The surface covered by this nanobody was mostly helical, with a stretch of strand along one edge, and it placed a row of acidic side chains beside a hydrophobic patch. It belonged to a RelE/ParE family toxin from a type II toxin-antitoxin system of Flavobacteriia.

Target sequence: MKSFSIRVLKSAVADLDEAYEYYTDINPKLGERFIKIVNATINDLKKYPYYQIRYDSFRMKVINKFPYVIHYTLDEKKQIVFIYGIRNSYQNPKKYPKV

Starting nanobody: EVQLVESGGGLVQPGGSLRLSCAASGFPDEAYKDSWVRQAPGKGLEWVSYIMRSGRIMNYADSVKGRFTISRDNSKNTLYLQMNSLRAEDTASYYCARYFLLLGQKTVWGQGTLVTVSS

This is the structural model for those sequences.
Amino acid sequence: MKSFSIRVLKSAVADLDEAYEYYTDINPKLGERFIKIVNATINDLKKYPYYQIRYDSFRMKVINKFPYVIHYTLDEKKQIVFIYGIRNSYQNPKKYPKV
Amino acid sequence: EVQLVESGGGLVQPGGSLRLSCAASGFPDEAYKDSWVRQAPGKGLEWVSYIMRSGRIMNYADSVKGRFTISRDNSKNTLYLQMNSLRAEDTASYYCARYFLLLGQKTVWGQGTLVTVSS
């Protein structure tokens, strides 16, 4: 089965910097664990990105053991996952990524 | 392509100061953290300090705390290491390194700049 390619948007880069800094400031090993699980989650999306559409054209994938969610869109024809955000699970929906 | 270029190394007496610079160019907009790493003659690599992309979060090895200060100027894409109260054991090649957080998690290294602390 062919896997999807991943495109990480600038908004998601900024989100990741913020979250990584937050956890690293608490404990450097916690920051490392967060990044490891984020990467594992992205690798899972490369194989199976077909999670339920939650709002507009966005899908959401929970990051295991952390209160963060990947917000992404899917282009099935081109086999691309577009990662728009890595946001706290309790974030106000009005601040969610938009296309 | 992508480059990190260190400068500011040299010969300095014990108790002296030096400021190292690391100019970054050609990098894509990706999540990363930056570090200074040193290698004394005949020794392995020793992590010195890291700084987050925002410039607000940083940390230091115990051996340099209170003497070295890492900083960055994002408008100039430049990383700095201010080294004060230098000791003979600080003699080393100093490298800046950029560690990318996602997908591949590779590190880009500079070529290094030599700091010699000697009477």

At the outset, the binder's CDR2 lay along the acidic row, target D17, E21 and D25. Its CDR3 leucines, L101, L102 and L103, covered target I6, V8, L16, Y20, I35 and I42, while CDR1 reached target K10, L16 and Y20. All structures, and all verdicts on whether binding rose, fell or held, were computed rather than measured. Each candidate was made from, and compared with, the best design so far, called the working design.

## Candidate 1: S54->R

The CDR2 mutation S54->R was predicted to be neutral. Serine had hydrogen bonded to target E21 through its backbone and side chain, whereas arginine rested against E21 and formed a salt bridge. One polar interaction apparently replaced another of similar worth, so S54 stayed.

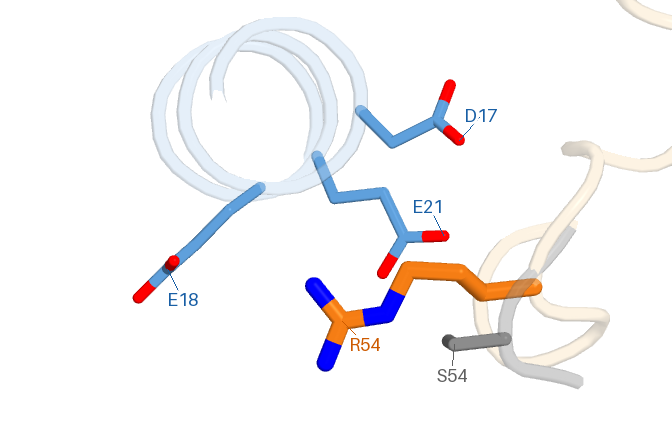
Binder S54->R beside target D17, E18 and E21, with the old side chain in gray, the new one in orange and target residues in blue. Dashes in these pictures mark polar contacts in a single prediction; only those that persist from model to model count as bonds in the text.

## Candidate 2: R56->A

Replacing R56 in CDR2 with alanine was predicted to be deleterious. Arginine had only grazed target E21, and alanine made no lasting contact. So slight a contact hardly explained the loss, although a positive charge near the acidic row may have helped at a distance. R56 was retained.

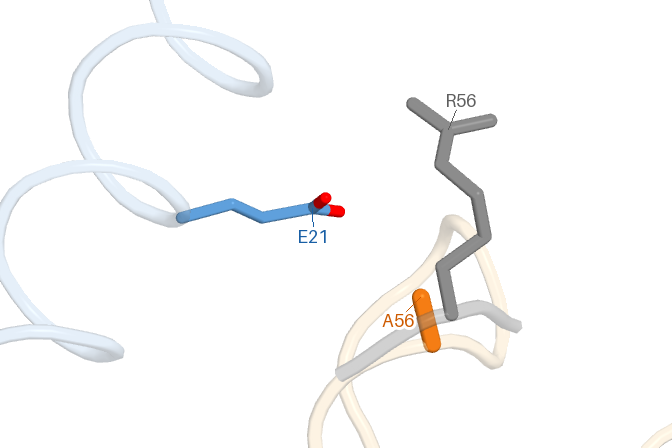
Binder R56->A near target E21.

## Candidate 3: S54->Q, L101->R, L103->D

Together, S54->Q, L101->R and L103->D were predicted to be strongly deleterious, and the binder could not be placed reliably. L101 had covered target Y20 and I35, and L103 target I6 and I42. Putting charges on this greasy surface was a likely cause, since burying a charge strips away its water, but no mutation was tested separately.

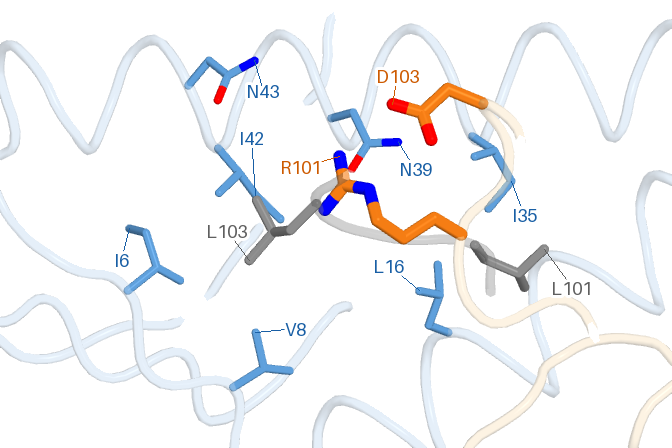
Binder L101->R and L103->D, overlaid on the working design's pose, near target I6, I35, N39 and I42.

## Candidate 4: L102->H

On its own, L102->H in CDR3 was predicted to be strongly deleterious. Leucine had nestled among target V8, L16 and I42, and with histidine no dependable binding arrangement emerged. A flat, polar ring probably suited this aliphatic site poorly.

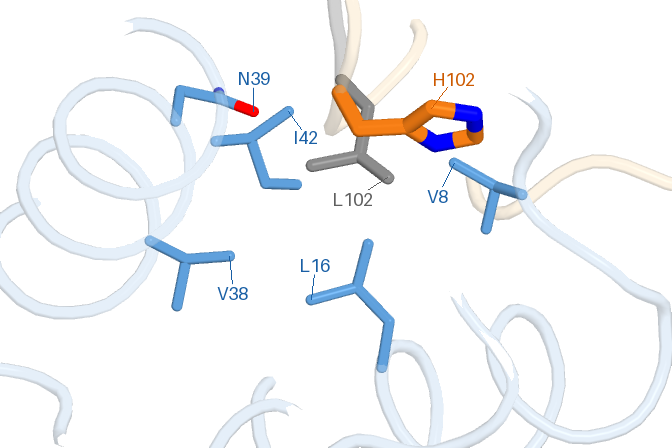
Binder L102->H among target V8, L16 and I42.

## Candidate 5: L101->I

The prediction for L101->I was neutral. Isoleucine preserved the packing against target Y20 and I35 and the backbone hydrogen bond to target N39. It also reached target L16, while binder L102 lost touch with target I42. These shifts may have offset each other, and the working design kept L101.

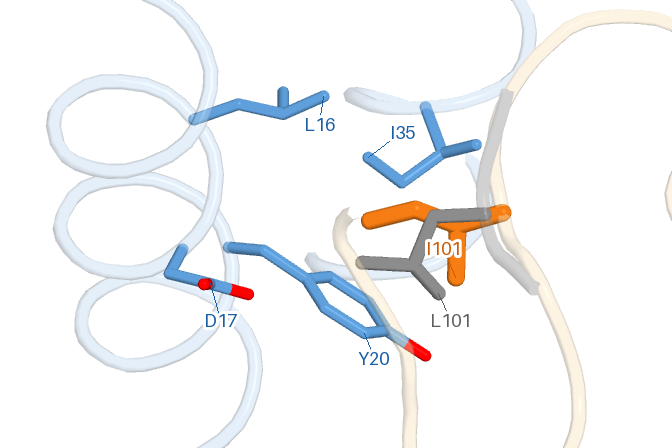
Binder L101->I with target L16, Y20 and I35.

## Candidate 6: K33->R, Y50->L, R53->V

Combining K33->R, Y50->L and R53->V was predicted to be strongly deleterious. R33 kept the hydrogen bond to target Y20 and gained a salt bridge to target E32, and binder D29 paired with target K10. However, V53 lost the salt bridge to target D17, L50 gave up tyrosine's faint contacts, and packing elsewhere on target I6, T24 and I42 thinned. The new charge pairs evidently did not make up for the losses.

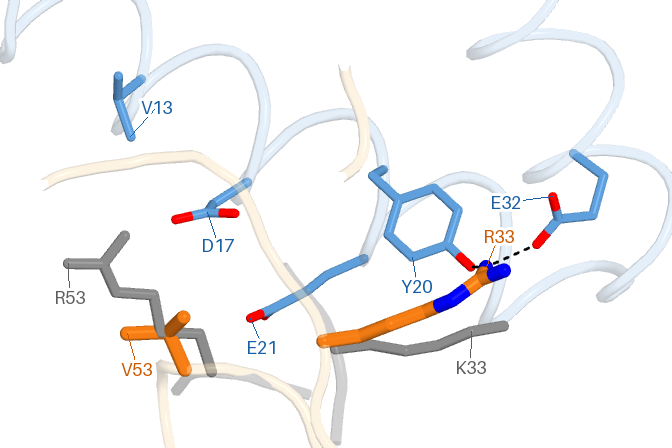
Binder K33->R and R53->V with target D17, Y20 and E32.

## Candidate 7: E30->S, M52->G, T107->I

The set E30->S, M52->G and T107->I was predicted to be deleterious. Binder position 30 skimmed target V13 either way, and position 107 made no stable contact. The clearest change was at 52, where methionine had lain across target Y20, E21 and T24 and glycine scarcely reached E21. That missing packing plausibly explained the result, though binder L102 also lost target I42.

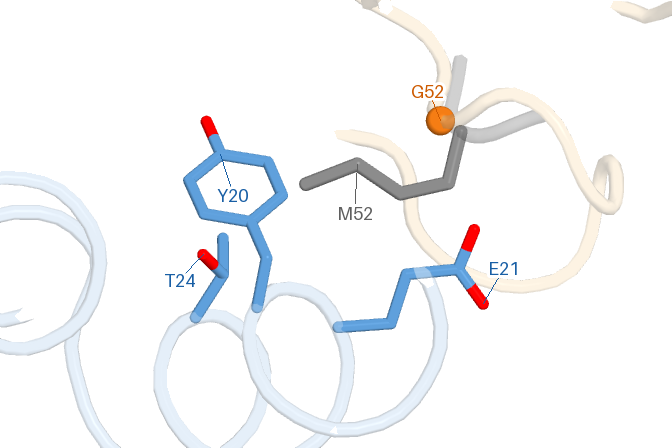
Binder M52->G opposite target Y20, E21 and T24.

## Candidate 8: A31->V, Y50->L, L102->H

A strongly deleterious effect was predicted for A31->V, Y50->L and L102->H. The modelled complex was too uncertain for new contacts to be read. Because L102->H had done similar damage alone, disruption around target V8 and L16 seemed sufficient explanation, and little could be learned about the other mutations.

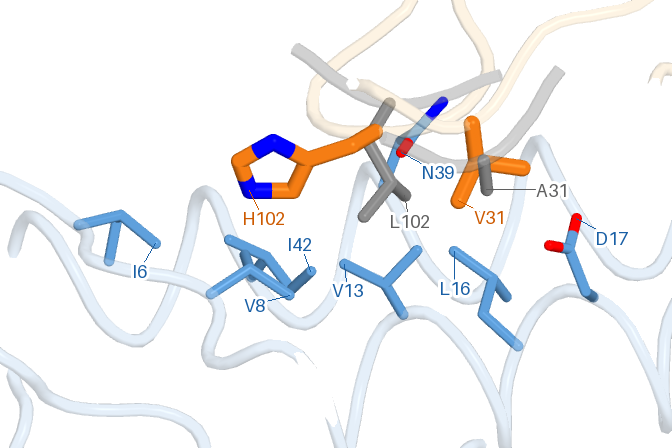
Binder L102->H and A31->V near target V8, V13, L16 and I42.

## Candidate 9: Y32->K

In CDR1, Y32->K was predicted to be strongly deleterious. Tyrosine had merely brushed target D17, yet the lysine variant found no convincing placement. The contacts did not explain this; perhaps the aromatic ring supported the binder's own loops. The starting sequence remained the working design.

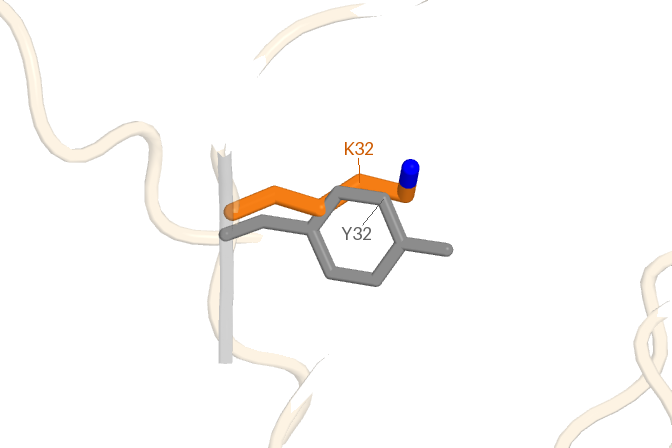
Binder Y32->K, with no target residue close enough to be drawn.

## Candidate 10: A31->V, M52->L, I57->V

Jointly, A31->V, M52->L and I57->V were predicted to be beneficial. V31 kept alanine's contact with target L16 and added target V13. L52 covered target Y20, E21 and T24 as methionine had, while V57 stayed on target D25 and traded E21 for T24.

Binder K33 lost its hydrogen bond to target Y20, and binder L102 its contact with target I42. A closer hydrophobic fit along the helix may have outweighed these losses, but the credit could not be divided. All three mutations entered the working design.

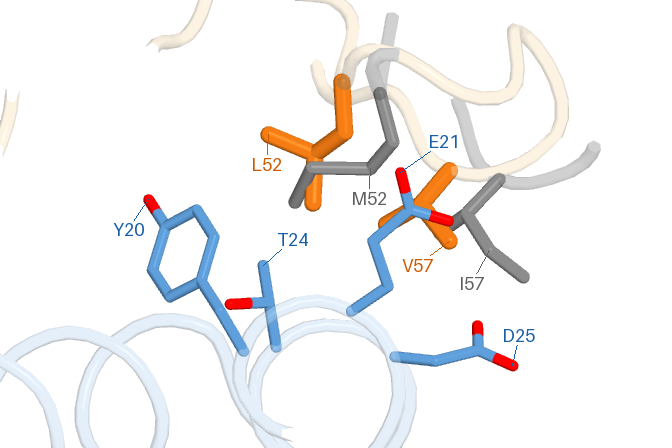
Binder M52->L and I57->V along target Y20, E21, T24 and D25.

## Candidate 11: Y50->L, L52->P, R53->Y

The CDR2 mutations Y50->L, L52->P and R53->Y were predicted to be strongly deleterious, and gave no trustworthy complex. In the working design, Y50 leaned on target T24, L52 spanned target Y20, E21 and T24, and R53 paired with target D17. Tyrosine at 53 removed the charge and proline may have distorted the loop, but their separate costs were unknown.

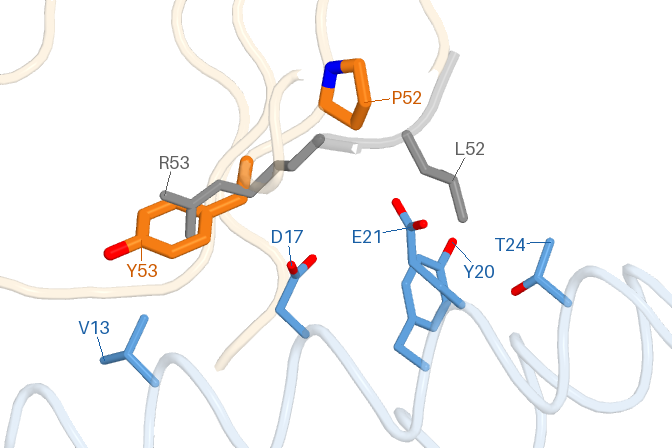
Binder R53->Y and L52->P facing target D17, Y20, E21 and T24.

## Candidate 12: L102->Y

Changing L102 to tyrosine was predicted to be strongly deleterious. The ring still met target L16 but no longer target V8. Elsewhere, binder V31 came against target D17, and binder R53 lost its salt bridge to that residue. This suggested that a bulky side chain in CDR3 could shift the other loops too.

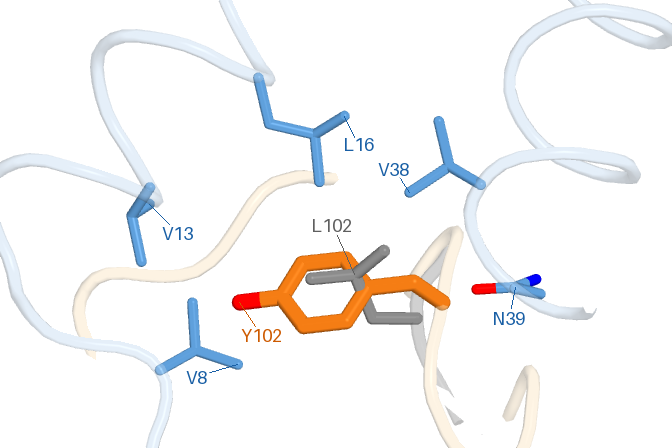
Binder L102->Y near target V8, V13 and L16.

## Candidate 13: V31->T, L102->V, L103->V

For V31->T, L102->V and L103->V, the prediction was strongly deleterious. T31 gained hydrogen bonds to target D17 and the backbone of target V13, and binder K33 paired with target E32. But V102 only skimmed target L16 and N39, and V103 lost target I6 and I42 while keeping its backbone bond to N39. The valines were probably too short for the hydrophobic patch, a loss the added polar contacts did not appear to repay.

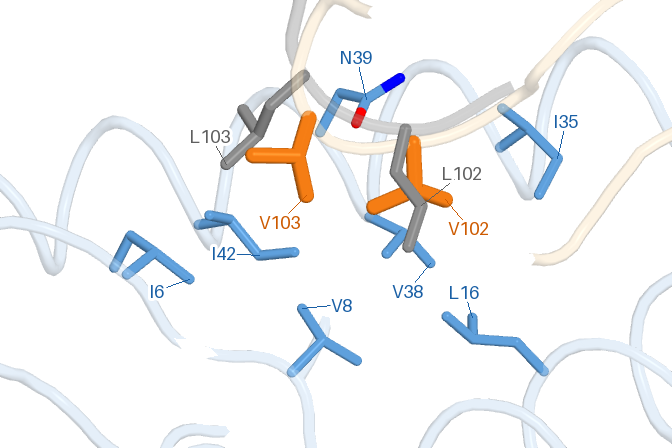
Binder L102->V and L103->V over target I6, V8, L16, N39 and I42.

## Candidate 14: R53->K

The mutation R53->K was predicted to be beneficial. Like arginine, lysine lay against target D17 and formed a salt bridge with it. The only new contact brought binder D29 near target D17, a normally unfavorable meeting of like charges, so the contacts did not account for the gain. Lysine's smaller charged tip may have fitted more easily. K53 joined the working design.

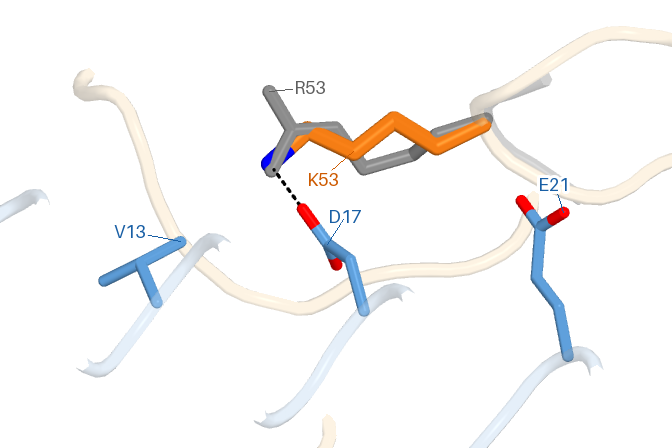
Binder R53->K beside target V13, D17 and E21.

## Candidate 15: L52->F

Phenylalanine in place of L52 was predicted to be deleterious. It covered the same target residues, Y20, E21 and T24, but binder Y50 and V57 both lost their contact with T24. The larger ring may have held its neighbors off the helix, and L52 was kept.

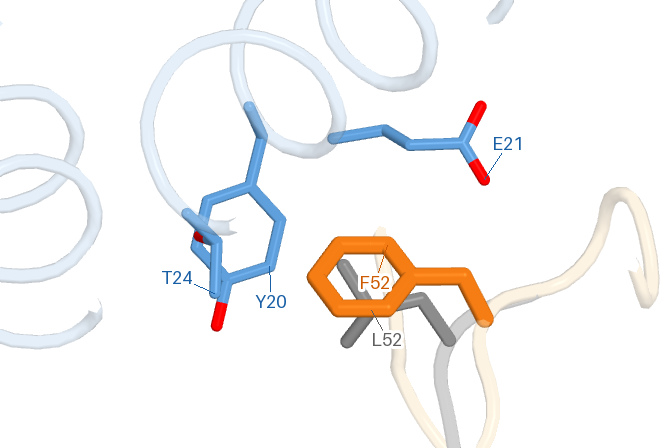
Binder L52->F against target Y20, E21 and T24.

## Candidate 16: L101->V

Shortening L101 to valine was predicted to be neutral. Valine maintained the packing on target Y20 and I35 and the backbone bond to target N39, while binder V31 gained contact with Y20. As with isoleucine earlier, this position seemed tolerant of different aliphatic shapes. The mutation was not carried forward.

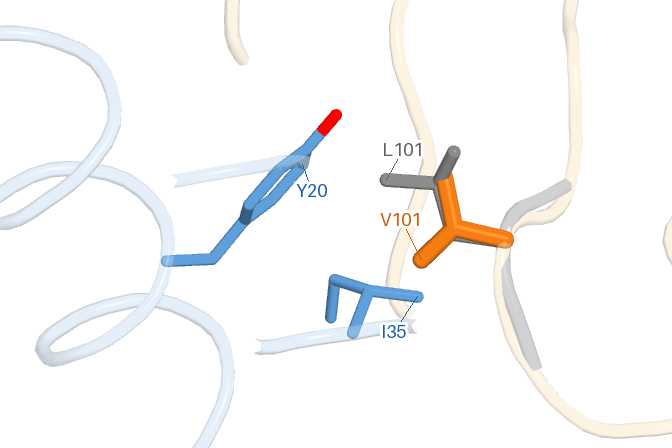
Binder L101->V next to target Y20 and I35.

## Candidate 17: K53->F, V57->N, L102->I

Taken together, K53->F, V57->N and L102->I were predicted to be strongly deleterious. F53 gained a backbone hydrogen bond to target E21 but could not form the salt bridge to target D17, and N57 made only glancing contacts. I102 met target L16 and I35 instead of V8 and L16, while binder L103 lost its hold on target N39 and I42. With both loops disturbed, no single mutation could be blamed.

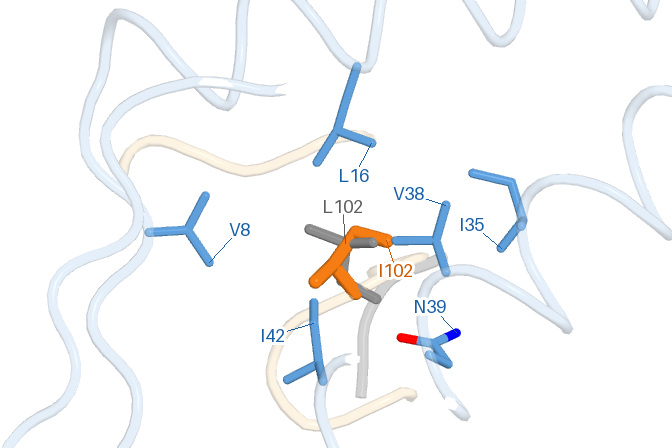
Binder L102->I among target V8, L16, I35, N39 and I42.

## Candidate 18: F100->L

A neutral result was predicted for F100->L in CDR3. Neither side chain engaged the target consistently, which probably explained the tolerance. Binder V31 lost contact with target V13 at no evident cost, and the working design kept F100.

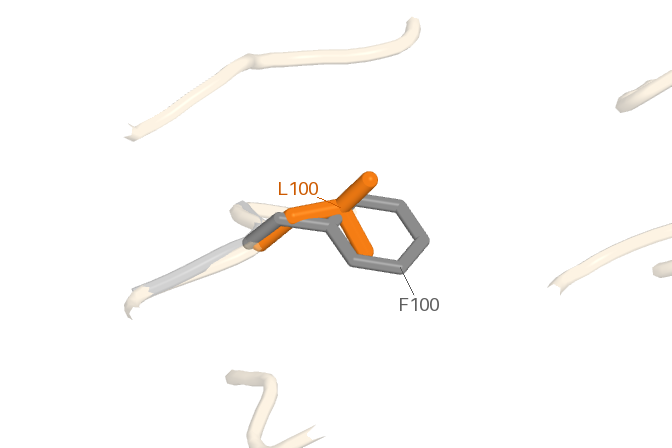
Binder F100->L, with no target residue near enough to appear.

## Candidate 19: V31->I, S54->P, L103->R

The combination of V31->I, S54->P and L103->R was predicted to be strongly deleterious, and left the binder's position unresolved. Proline could not donate the hydrogen bonds that serine had made to target E21, and arginine put a charge where leucine had covered target I6 and I42. Either could have been costly, as could the extra bulk at binder position 31.

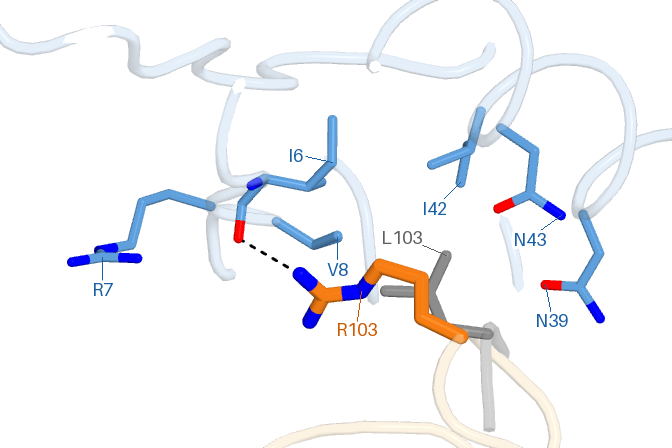
Binder L103->R near target I6, V8, N39 and I42.

## The resulting design

The best design overall was candidate 14, which carried A31->V, M52->L, R53->K and I57->V. It was predicted to bind far better than the starting nanobody, and its interface was modelled with confidence.

Final sequence: EVQLVESGGGLVQPGGSLRLSCAASGFPDEVYKDSWVRQAPGKGLEWVSYILKSGRVMNYADSVKGRFTISRDNSKNTLYLQMNSLRAEDTASYYCARYFLLLGQKTVWGQGTLVTVSS

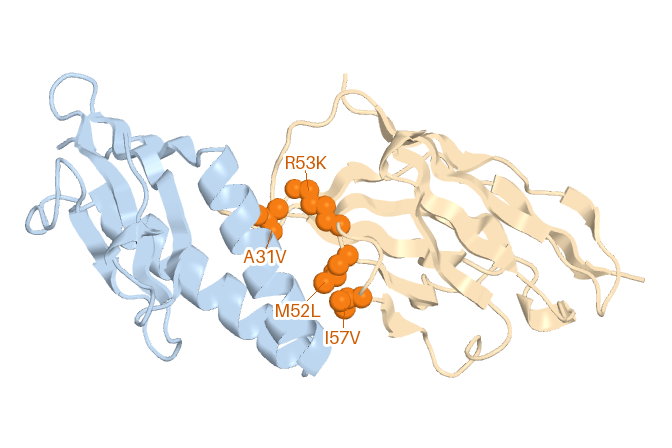
The whole final complex, with the target in pale blue, the binder in pale orange and side chains that differ from the start as orange spheres.

On the target's hydrophobic patch, the predictions favored aliphatic side chains in CDR3: L102 against target V8 and L16, and L103 against target I6 and I42. Binder position 101, over target Y20 and I35, accepted leucine, isoleucine or valine, and the backbones of 101 and 103 hydrogen bonded to target N39. Every candidate that replaced L102 or L103 fared far worse, although only histidine and tyrosine at 102 were tested alone.

Along the acidic helix, they favored a positive charge at binder position 53 for target D17, with lysine ahead of arginine, and serine or arginine at 54 for target E21. Moderately sized hydrophobic residues, V31, L52 and V57, were favored as a group. The predictions argued against charges on the hydrophobic patch, against phenylalanine and probably glycine at 52, and, less certainly, against proline in CDR2. They also favored keeping binder Y32 and R56, whose replacement was costly even though both made only slight contact with the target.